The target was a dinitrogenase iron-molybdenum cofactor biosynthesis protein, or possibly one domain of it, and the binder was a nanobody (VHH).

Target sequence: MKIAVSATDGNMDAMVDMRFGRCAYFVIVEVEGNEIKGYEAVRNPSTAAMRGAGIQAAQMVANKGAEVVIAGNVGPNAFDVLSGAGLKIVTGVGGVTVREAVQKYLNGELRETRTPTPPGFGRGWGRRMGKGRRW

Starting nanobody: QVQLQESGGGLVQAGGSLRLSCAASGRSDALHAMAWFRQTPGKEREFVAAIIPRLELLLYADSVKGRLTISRGNAKNTVSLQMNVLKPDDTAVYYCAALFIYDGVYNLYWGQGTQVTVSS

The two are predicted to dock like this:
């Protein structure tokens, strides 16, 4: 199967990017059973998009044949596209490398997210204390 | 529970056309997207096309662009896939999928599939 990870650079040792639609790269990791078999780095053309970055990124990831997405945050529009294309979505992943994120997923340490990340308002921005808070 | 029924599959010669249809039960105001997937034996299920009305968005896999067209049907919760200029590589079981949102939770439901066979 293929796992797409939002990344700050195009390799397995890059950090997971907190944003889905505007991450620098998607690292498409090929996995068989519990083994990483390889990866493809894809420069995200939507990084500089004025509008629709999440939708464009989600379309590209789906077209690469990914079955799982791992990212920090996925907004409602990207979530709709990824879900409509049948991808399993894992959010809230940060502070780790692409390799670590994939290993955590394969080890069952990450759970599928069935609700999108709220837009950048509410309790998450500016009021987050940095640890143990979700938003 | 949400149930989906595909129809319109069959045998067709290369270059020919088929129209697939799918109807999903369930509340239409909770239906968020409908999609088509396909699977050949020994391979993973692959995305073909989706329609997401709220975003006014049609999605197509690169392998099918320009040949396959997804559209909404006239009846509630229906989708069609018009398949033109069919190739032997299009031979697969085609699955309909419907995305419903209940209480903010996204749920994807699947049909049982319809066989499409394209002979050379």
């Amino acid at each position: 199967m293929k796992i797409a990870v939002s990344a700050t650079d195009g390799n397995m040792d890059a950090m997971v990017d907190m944003r889905f639609g505007r991450c620098a790269y998607f690292v498409i990791v090929e996995v068989e059973g519990n083994e990483i078999k390889g990866y493809e780095a894809v420069r995200n053309p939507s990084t500089a998009a004025m509008r629709g970055a999440g939708i464009q990124a989600a379309q590209m990831v789906a077209n690469k044949g990914a079955e799982v997405v791992i990212a920090g945050n996925v907004g409602p529009n990207a979530f709709d596209v990824l879900s409509g294309a049948g991808l399993k979505i894992v959010t809230g992943v940060g502070g780790v490398t692409v390799r670590e994120a994939v290993q955590k997923y394969l080890n069952g340490e990450l759970r599928e997210t069935r609700t999108p990340t709220p837009p950048g308002f509410g309790r998450g921005w500016g009021r987050r204390m940095g640890k143990g808070r979700r938003w | 529970q949400v149930q989906l029924q595909e129809s319109g599959g069959g045998l067709v010669q290369a270059g020919g056309s088929l129209r697939l249809s799918c109807a999903a039960s369930g509340r239409s105001d909770a239906l968020h997207a409908m999609a088509w997937f396909r699977q050949t034996p020994g391979k993973e299920r692959e995305f073909v096309a989706a329609i997401i009305p709220r975003l006014e968005l049609l999605l197509y896999a690169d392998s099918v662009k320009g040949r396959l067209t997804i559209s909404r049907g006239n009846a509630k919760n229906t989708v069609s896939l018009q398949m033109n200029v069919l190739k032997p590589d299009d031979t697969a079981v085609y699955y309909c999928a419907a995305l419903f949102i209940y209480d903010g939770v996204y749920n994807l439901y699947w049909g049982q599939g319809t066989q499409v066979t394209v002979s050379s």

The site comprised helical target residues, including I55, Q59 and much of the stretch from P76 to A85, and loop residues, including G86 and R114 to P116. Numbering is sequential along each chain and follows no antibody scheme. All structures and changes in binding were computed, and none was checked by measurement. Each trial was compared with the incumbent, the best design up to that point.

Trial 1 introduced L108H in CDR3 and gave a predicted gain. The leucine had only grazed target S83 and G86, whereas histidine packed against S83 and hydrogen-bonded to its backbone. A polar ring probably suited this exposed backbone better, even though framework F37 and CDR2 L55 lost some packing. H108 was carried forward.

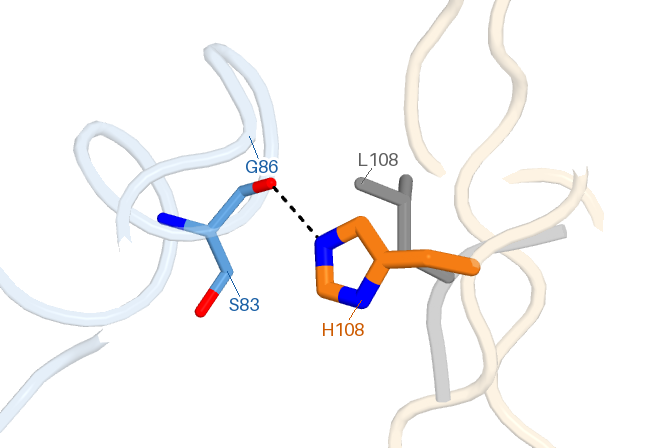
L108H beside target S83 and G86, with the old side chain in gray, the new one in orange and target residues in blue. In every panel, a dashed line is a polar contact in that particular model; the text goes by what most predictions agree on, which may be fewer bonds.

In trial 2, A35V/I52T/Y106R made predicted binding far weaker, and the complex could not be modelled reliably. In the incumbent, CDR1 A35 brushed target G84, CDR2 I52 packed on target V81, and CDR3 Y106 lay against target F79, D80, S83 and P116 while hydrogen-bonding to D80. Losing that aromatic ring was a plausible cause, but no mutation was tested separately.

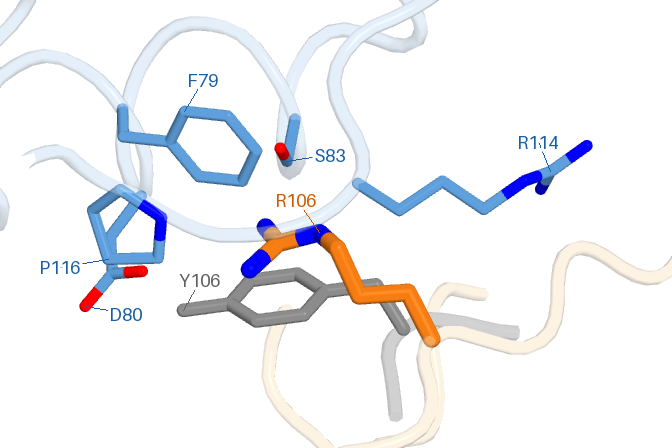
Y106R overlaid on the incumbent's pose, with target F79, D80, S83, R114 and P116.

Trial 3, R54Y/L58V/L59I in CDR2, left the ranking about the same and was not kept. Tyrosine replaced the salt bridge from R54 to target D80 with a hydrogen bond, suggesting that a neutral donor could serve there. Position 58 remained marginal, and I59 kept its contact with target Q59 but not with V81.

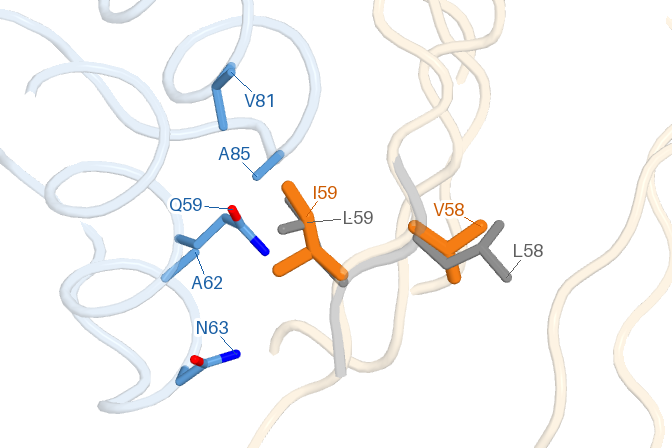
L59I and L58V near target Q59, N63 and V81.

F100Y, in trial 4, made no appreciable difference to predicted binding and was set aside. Neither ring held a steady contact from this CDR3 position. Elsewhere, binder Y106 gained a backbone hydrogen bond with target R114, and binder L57 lost its packing on target I55.

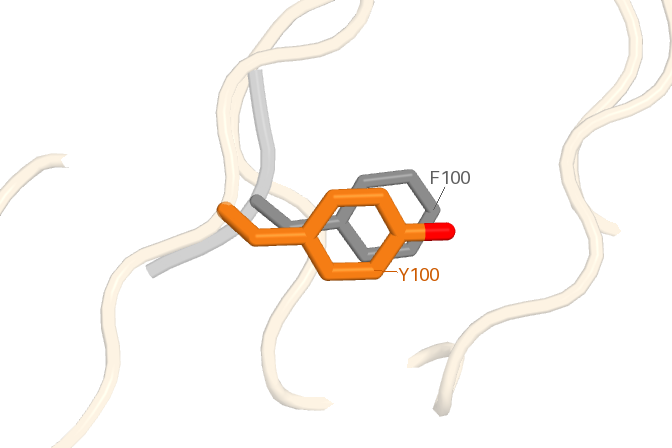
F100Y, with no target residue near enough to be drawn.

With H32R/L55A/F100Y in trial 5, the modelled interface improved, and all three were retained. CDR1 R32 packed on target D80 as histidine had, placing a positive charge near the acid. In CDR2, L55 had only skimmed target N77, D80 and V81, while the smaller alanine settled against target I55. Binder I52 also reached D80, and F37 regained target G86, although some other packing was lost. Because F100Y had been neutral alone, the gain probably involved position 32, position 55 or both.

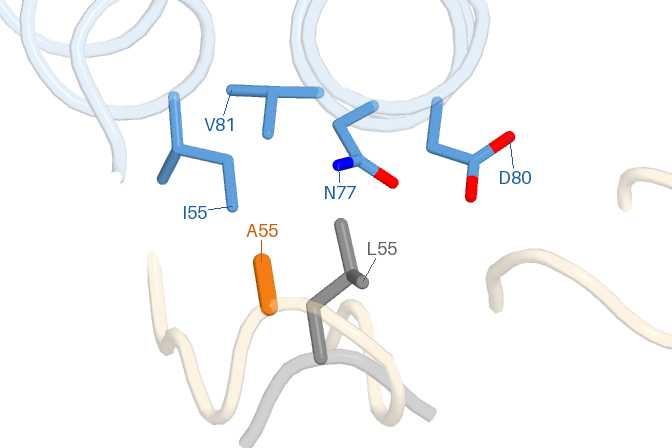
L55A among target I55, N77, D80 and V81.

Trial 6 tested A55L/I101V/H108L, which ranked level with the incumbent and was not adopted. L55 packed on target I55 and N77, V101 in CDR3 made no steady contact, and L108 gave up the hydrogen bond and packing at target S83. Binder R32 meanwhile switched from packing on target D80 to a salt bridge with it, so gains and losses may have cancelled.

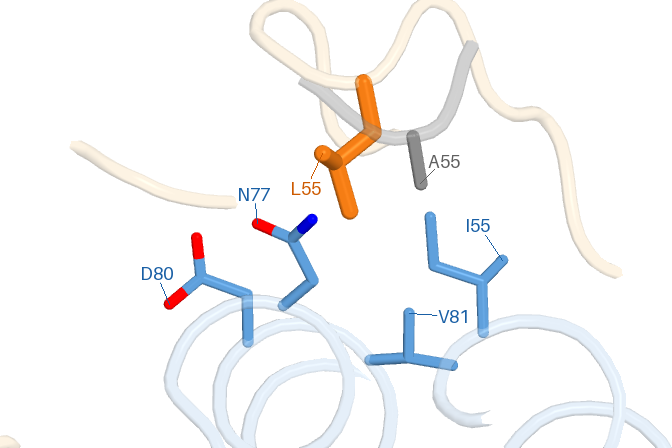
A55L with target I55, N77, D80 and V81.

In trial 7, A30S left the modelled interaction essentially unchanged and was dropped. Neither residue at this CDR1 position engaged the target consistently, so the added hydroxyl had no evident partner.

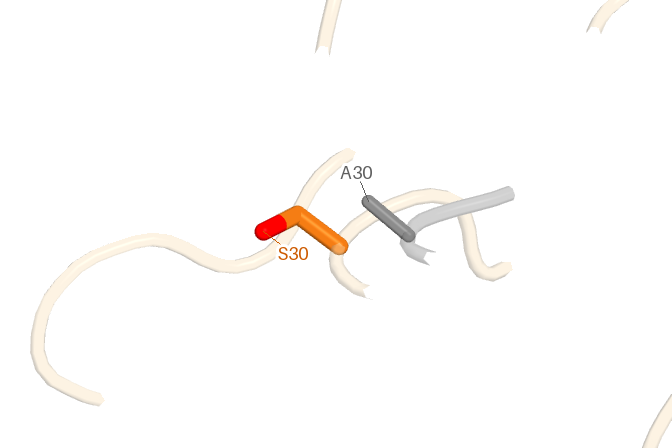
A30S, with no target residue within drawing range.

Trial 8 combined A30K/Y102F/H108L and produced a predicted loss. Position 30 and CDR3 position 102 had no stable target contact before or after, while L108 again surrendered histidine's hold on target S83. That was the clearest contact lost, but the same reversion had been tolerated in trial 6, so it could not be blamed alone.

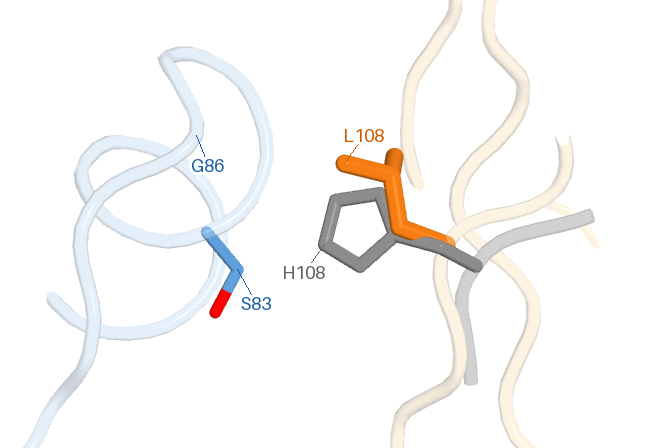
H108L next to target S83 and G86.

The modelled interface deteriorated sharply with I52N/N107L in trial 9. N52 still touched target V81 but no longer packed on D80, and leucine at CDR3 position 107 could not make asparagine's hydrogen bond to target R114. Contacts from binder A55 and L57 also shifted. The pair put a polar group against a hydrophobic surface and removed one from a polar partner, and either mismatch could have been costly.

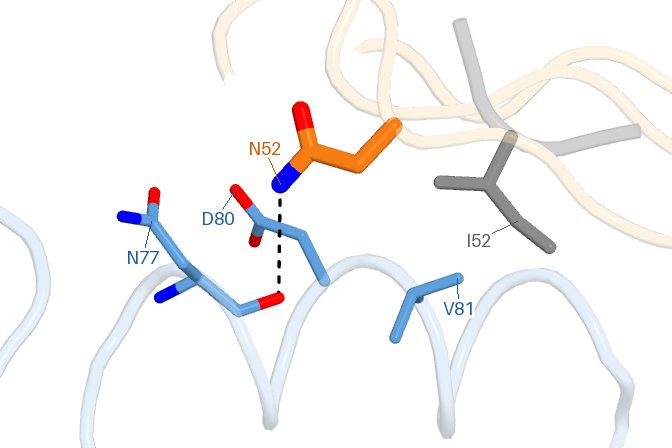
I52N facing target N77, D80 and V81.

Trial 10, G104E/Y106W in CDR3, ranked lower. E104 made a backbone hydrogen bond to target T115, which glycine had scarcely touched. W106 preserved the hydrogen bonds to target D80 and R114 and the packing on F79 and P116, but traded packing on D80 for P76. The contacts did not clearly explain the loss, though the larger ring or the removal of a flexible glycine may have strained the loop.

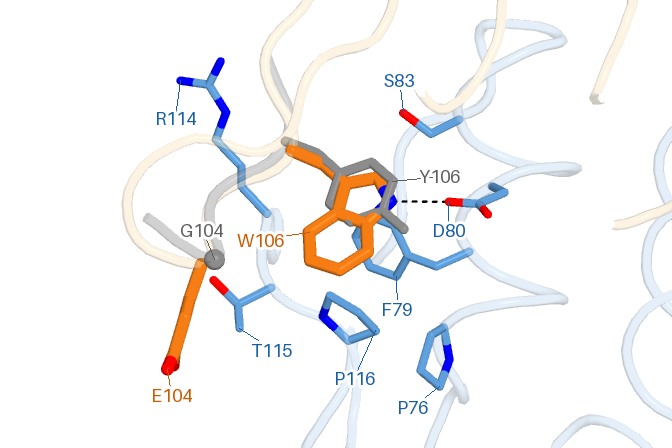
Y106W and G104E with target P76, F79, D80 and R114 to P116.

Predicted binding was stronger with P53V/I101V/Y102R in trial 11, and this variant became the incumbent. None of these positions, 53 in CDR2 and the others in CDR3, contacted the target steadily before or after. The only new contact was between binder I52 and target G84. An indirect effect on loop shape was possible, but the contacts left the gain largely unexplained.

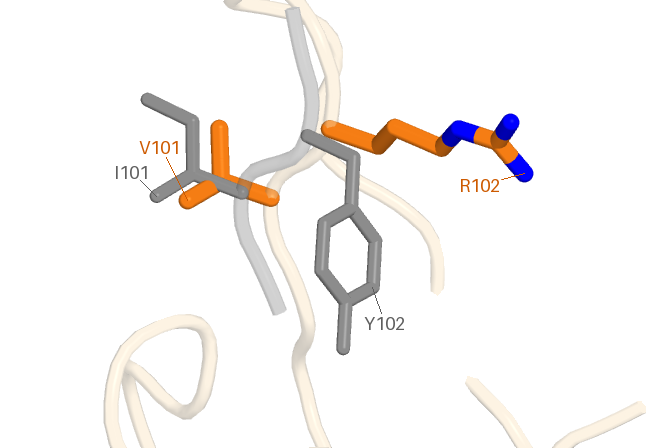
Y102R and I101V, with no target residue close enough to appear.

Trial 12 applied A30G/R32Y/H108L, giving a large predicted loss and no dependable model of the complex. It removed both the arginine lying against target D80 and the histidine at target S83, and added a flexible glycine at a CDR1 position without steady contacts. Since H108L had not been so damaging before, the CDR1 mutations probably contributed.

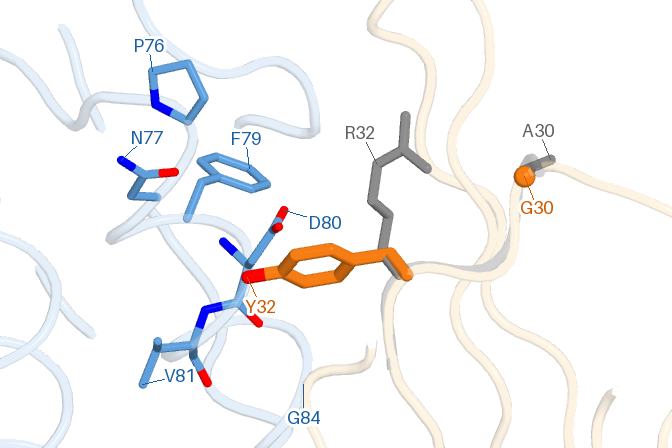
R32Y and A30G superimposed on the incumbent's pose, near target N77, D80 and V81.

In trial 13, L59M/Y106R/N107Y ranked far lower, and the binder's placement was uncertain. In the incumbent, L59 packed on target Q59, Y106 bridged target F79, D80 and P116, and N107 hydrogen-bonded to target R114. Both variants containing Y106R had now fared very poorly, consistent with a need for a ring on the F79 and P116 surface, although each carried other mutations.

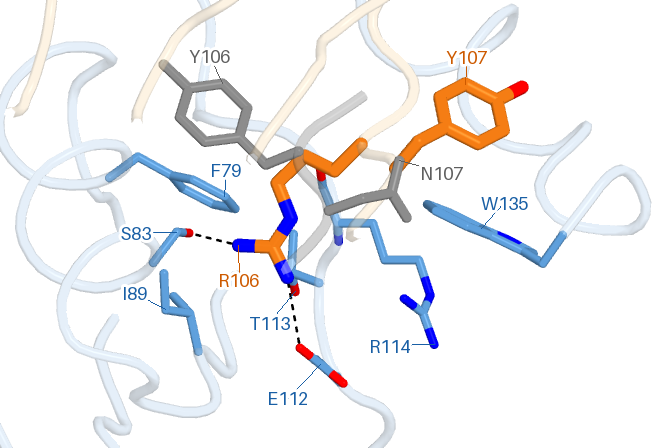
Y106R and N107Y with target F79, S83 and R114.

The modelled interaction became stronger with A35G/L99V in trial 14, and both were kept. Glycine withdrew the slight contact with target G84, and the shorter valine in CDR3 still packed on target S83. Binder H108 lost its hydrogen bond to the S83 backbone, so that bond was evidently dispensable here. Less bulk may have eased the fit against the helix, but no new contact accounted for the gain.

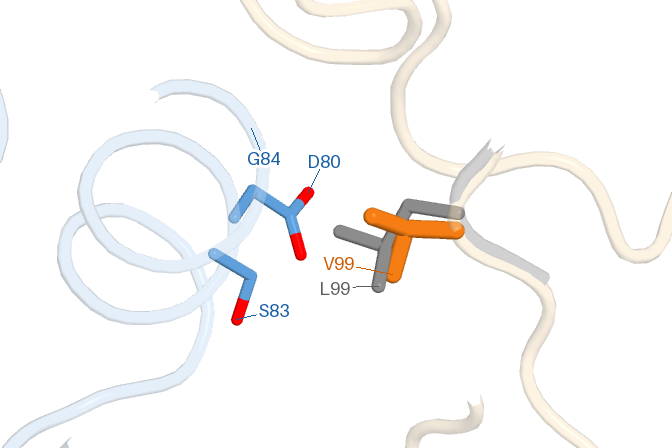
L99V beside target D80, S83 and G84.

I52F alone, in trial 15, made predicted binding much weaker. Phenylalanine kept isoleucine's packing on target D80 and V81 and extended to G84, and binder H108 recovered its hydrogen bond. More contacts thus did not mean a better design, probably because the ring was too bulky for this spot. Together with the threonine and asparagine variants, this suggested a preference for a medium-sized aliphatic side chain.

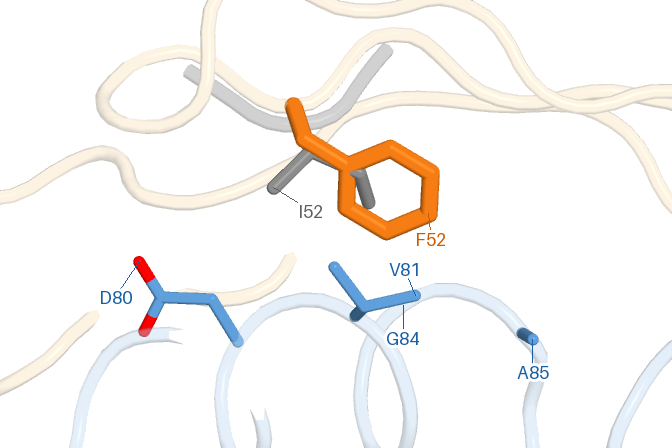
I52F against target D80, V81, G84 and A85.

Trial 16, R54G/L59F/V99G, brought a steep predicted loss, with no well-defined binding arrangement. The glycines removed the salt bridge to target D80 and the side chain packing on target S83, while phenylalanine enlarged the residue facing target Q59 and V81. Their individual effects could not be separated.

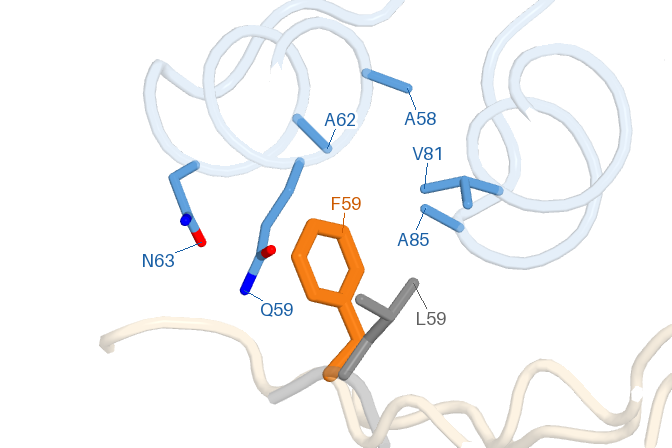
L59F near target Q59, N63, V81 and A85.

The best design overall came from trial 14 and carried H32R/A35G/P53V/L55A/L99V/F100Y/I101V/Y102R/L108H. It ranked far higher than the starting nanobody, and its interface was predicted with confidence.

Final nanobody: QVQLQESGGGLVQAGGSLRLSCAASGRSDALRAMGWFRQTPGKEREFVAAIIVRAELLLYADSVKGRLTISRGNAKNTVSLQMNVLKPDDTAVYYCAAVYVRDGVYNHYWGQGTQVTVSS

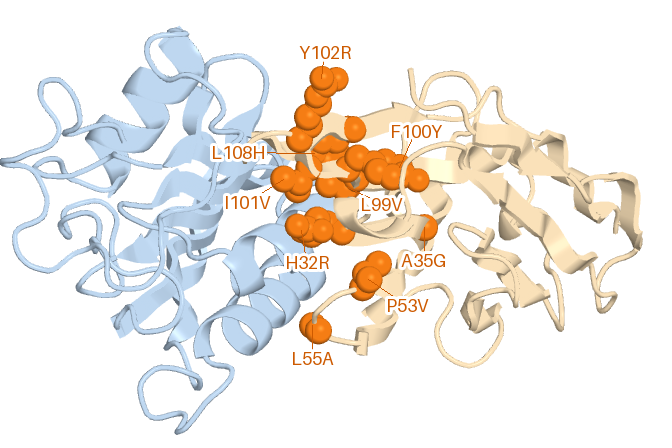
The final complex, with the target in pale blue, the binder in pale orange and side chains that differ from the start as orange spheres.

Overall, the predictions favored a binder that surrounded target D80 with positive or hydrogen-bonding groups, supplied by R32, R54 and Y106, and covered the neighboring helix with moderately sized hydrophobic side chains. Binder I52 and L59 packed on target V81, V99 on target S83, and framework F37 and F47 on target A85. In CDR3, the favored arrangement had tyrosine at 106 against target F79 and P116, with V105 and the polar N107 engaging target R114. Histidine was preferred at 108 beside target S83, though its hydrogen bond was optional. Small residues at binder positions 35 and 55 accompanied predicted gains, without being tested alone.

The clearest thing to avoid was a bulky aromatic at binder position 52. On the weaker evidence of combined mutations, the predictions also disfavored polar residues at 52, replacing Y106 or N107, tyrosine at 32, and stripping positions 54 and 99 to glycine.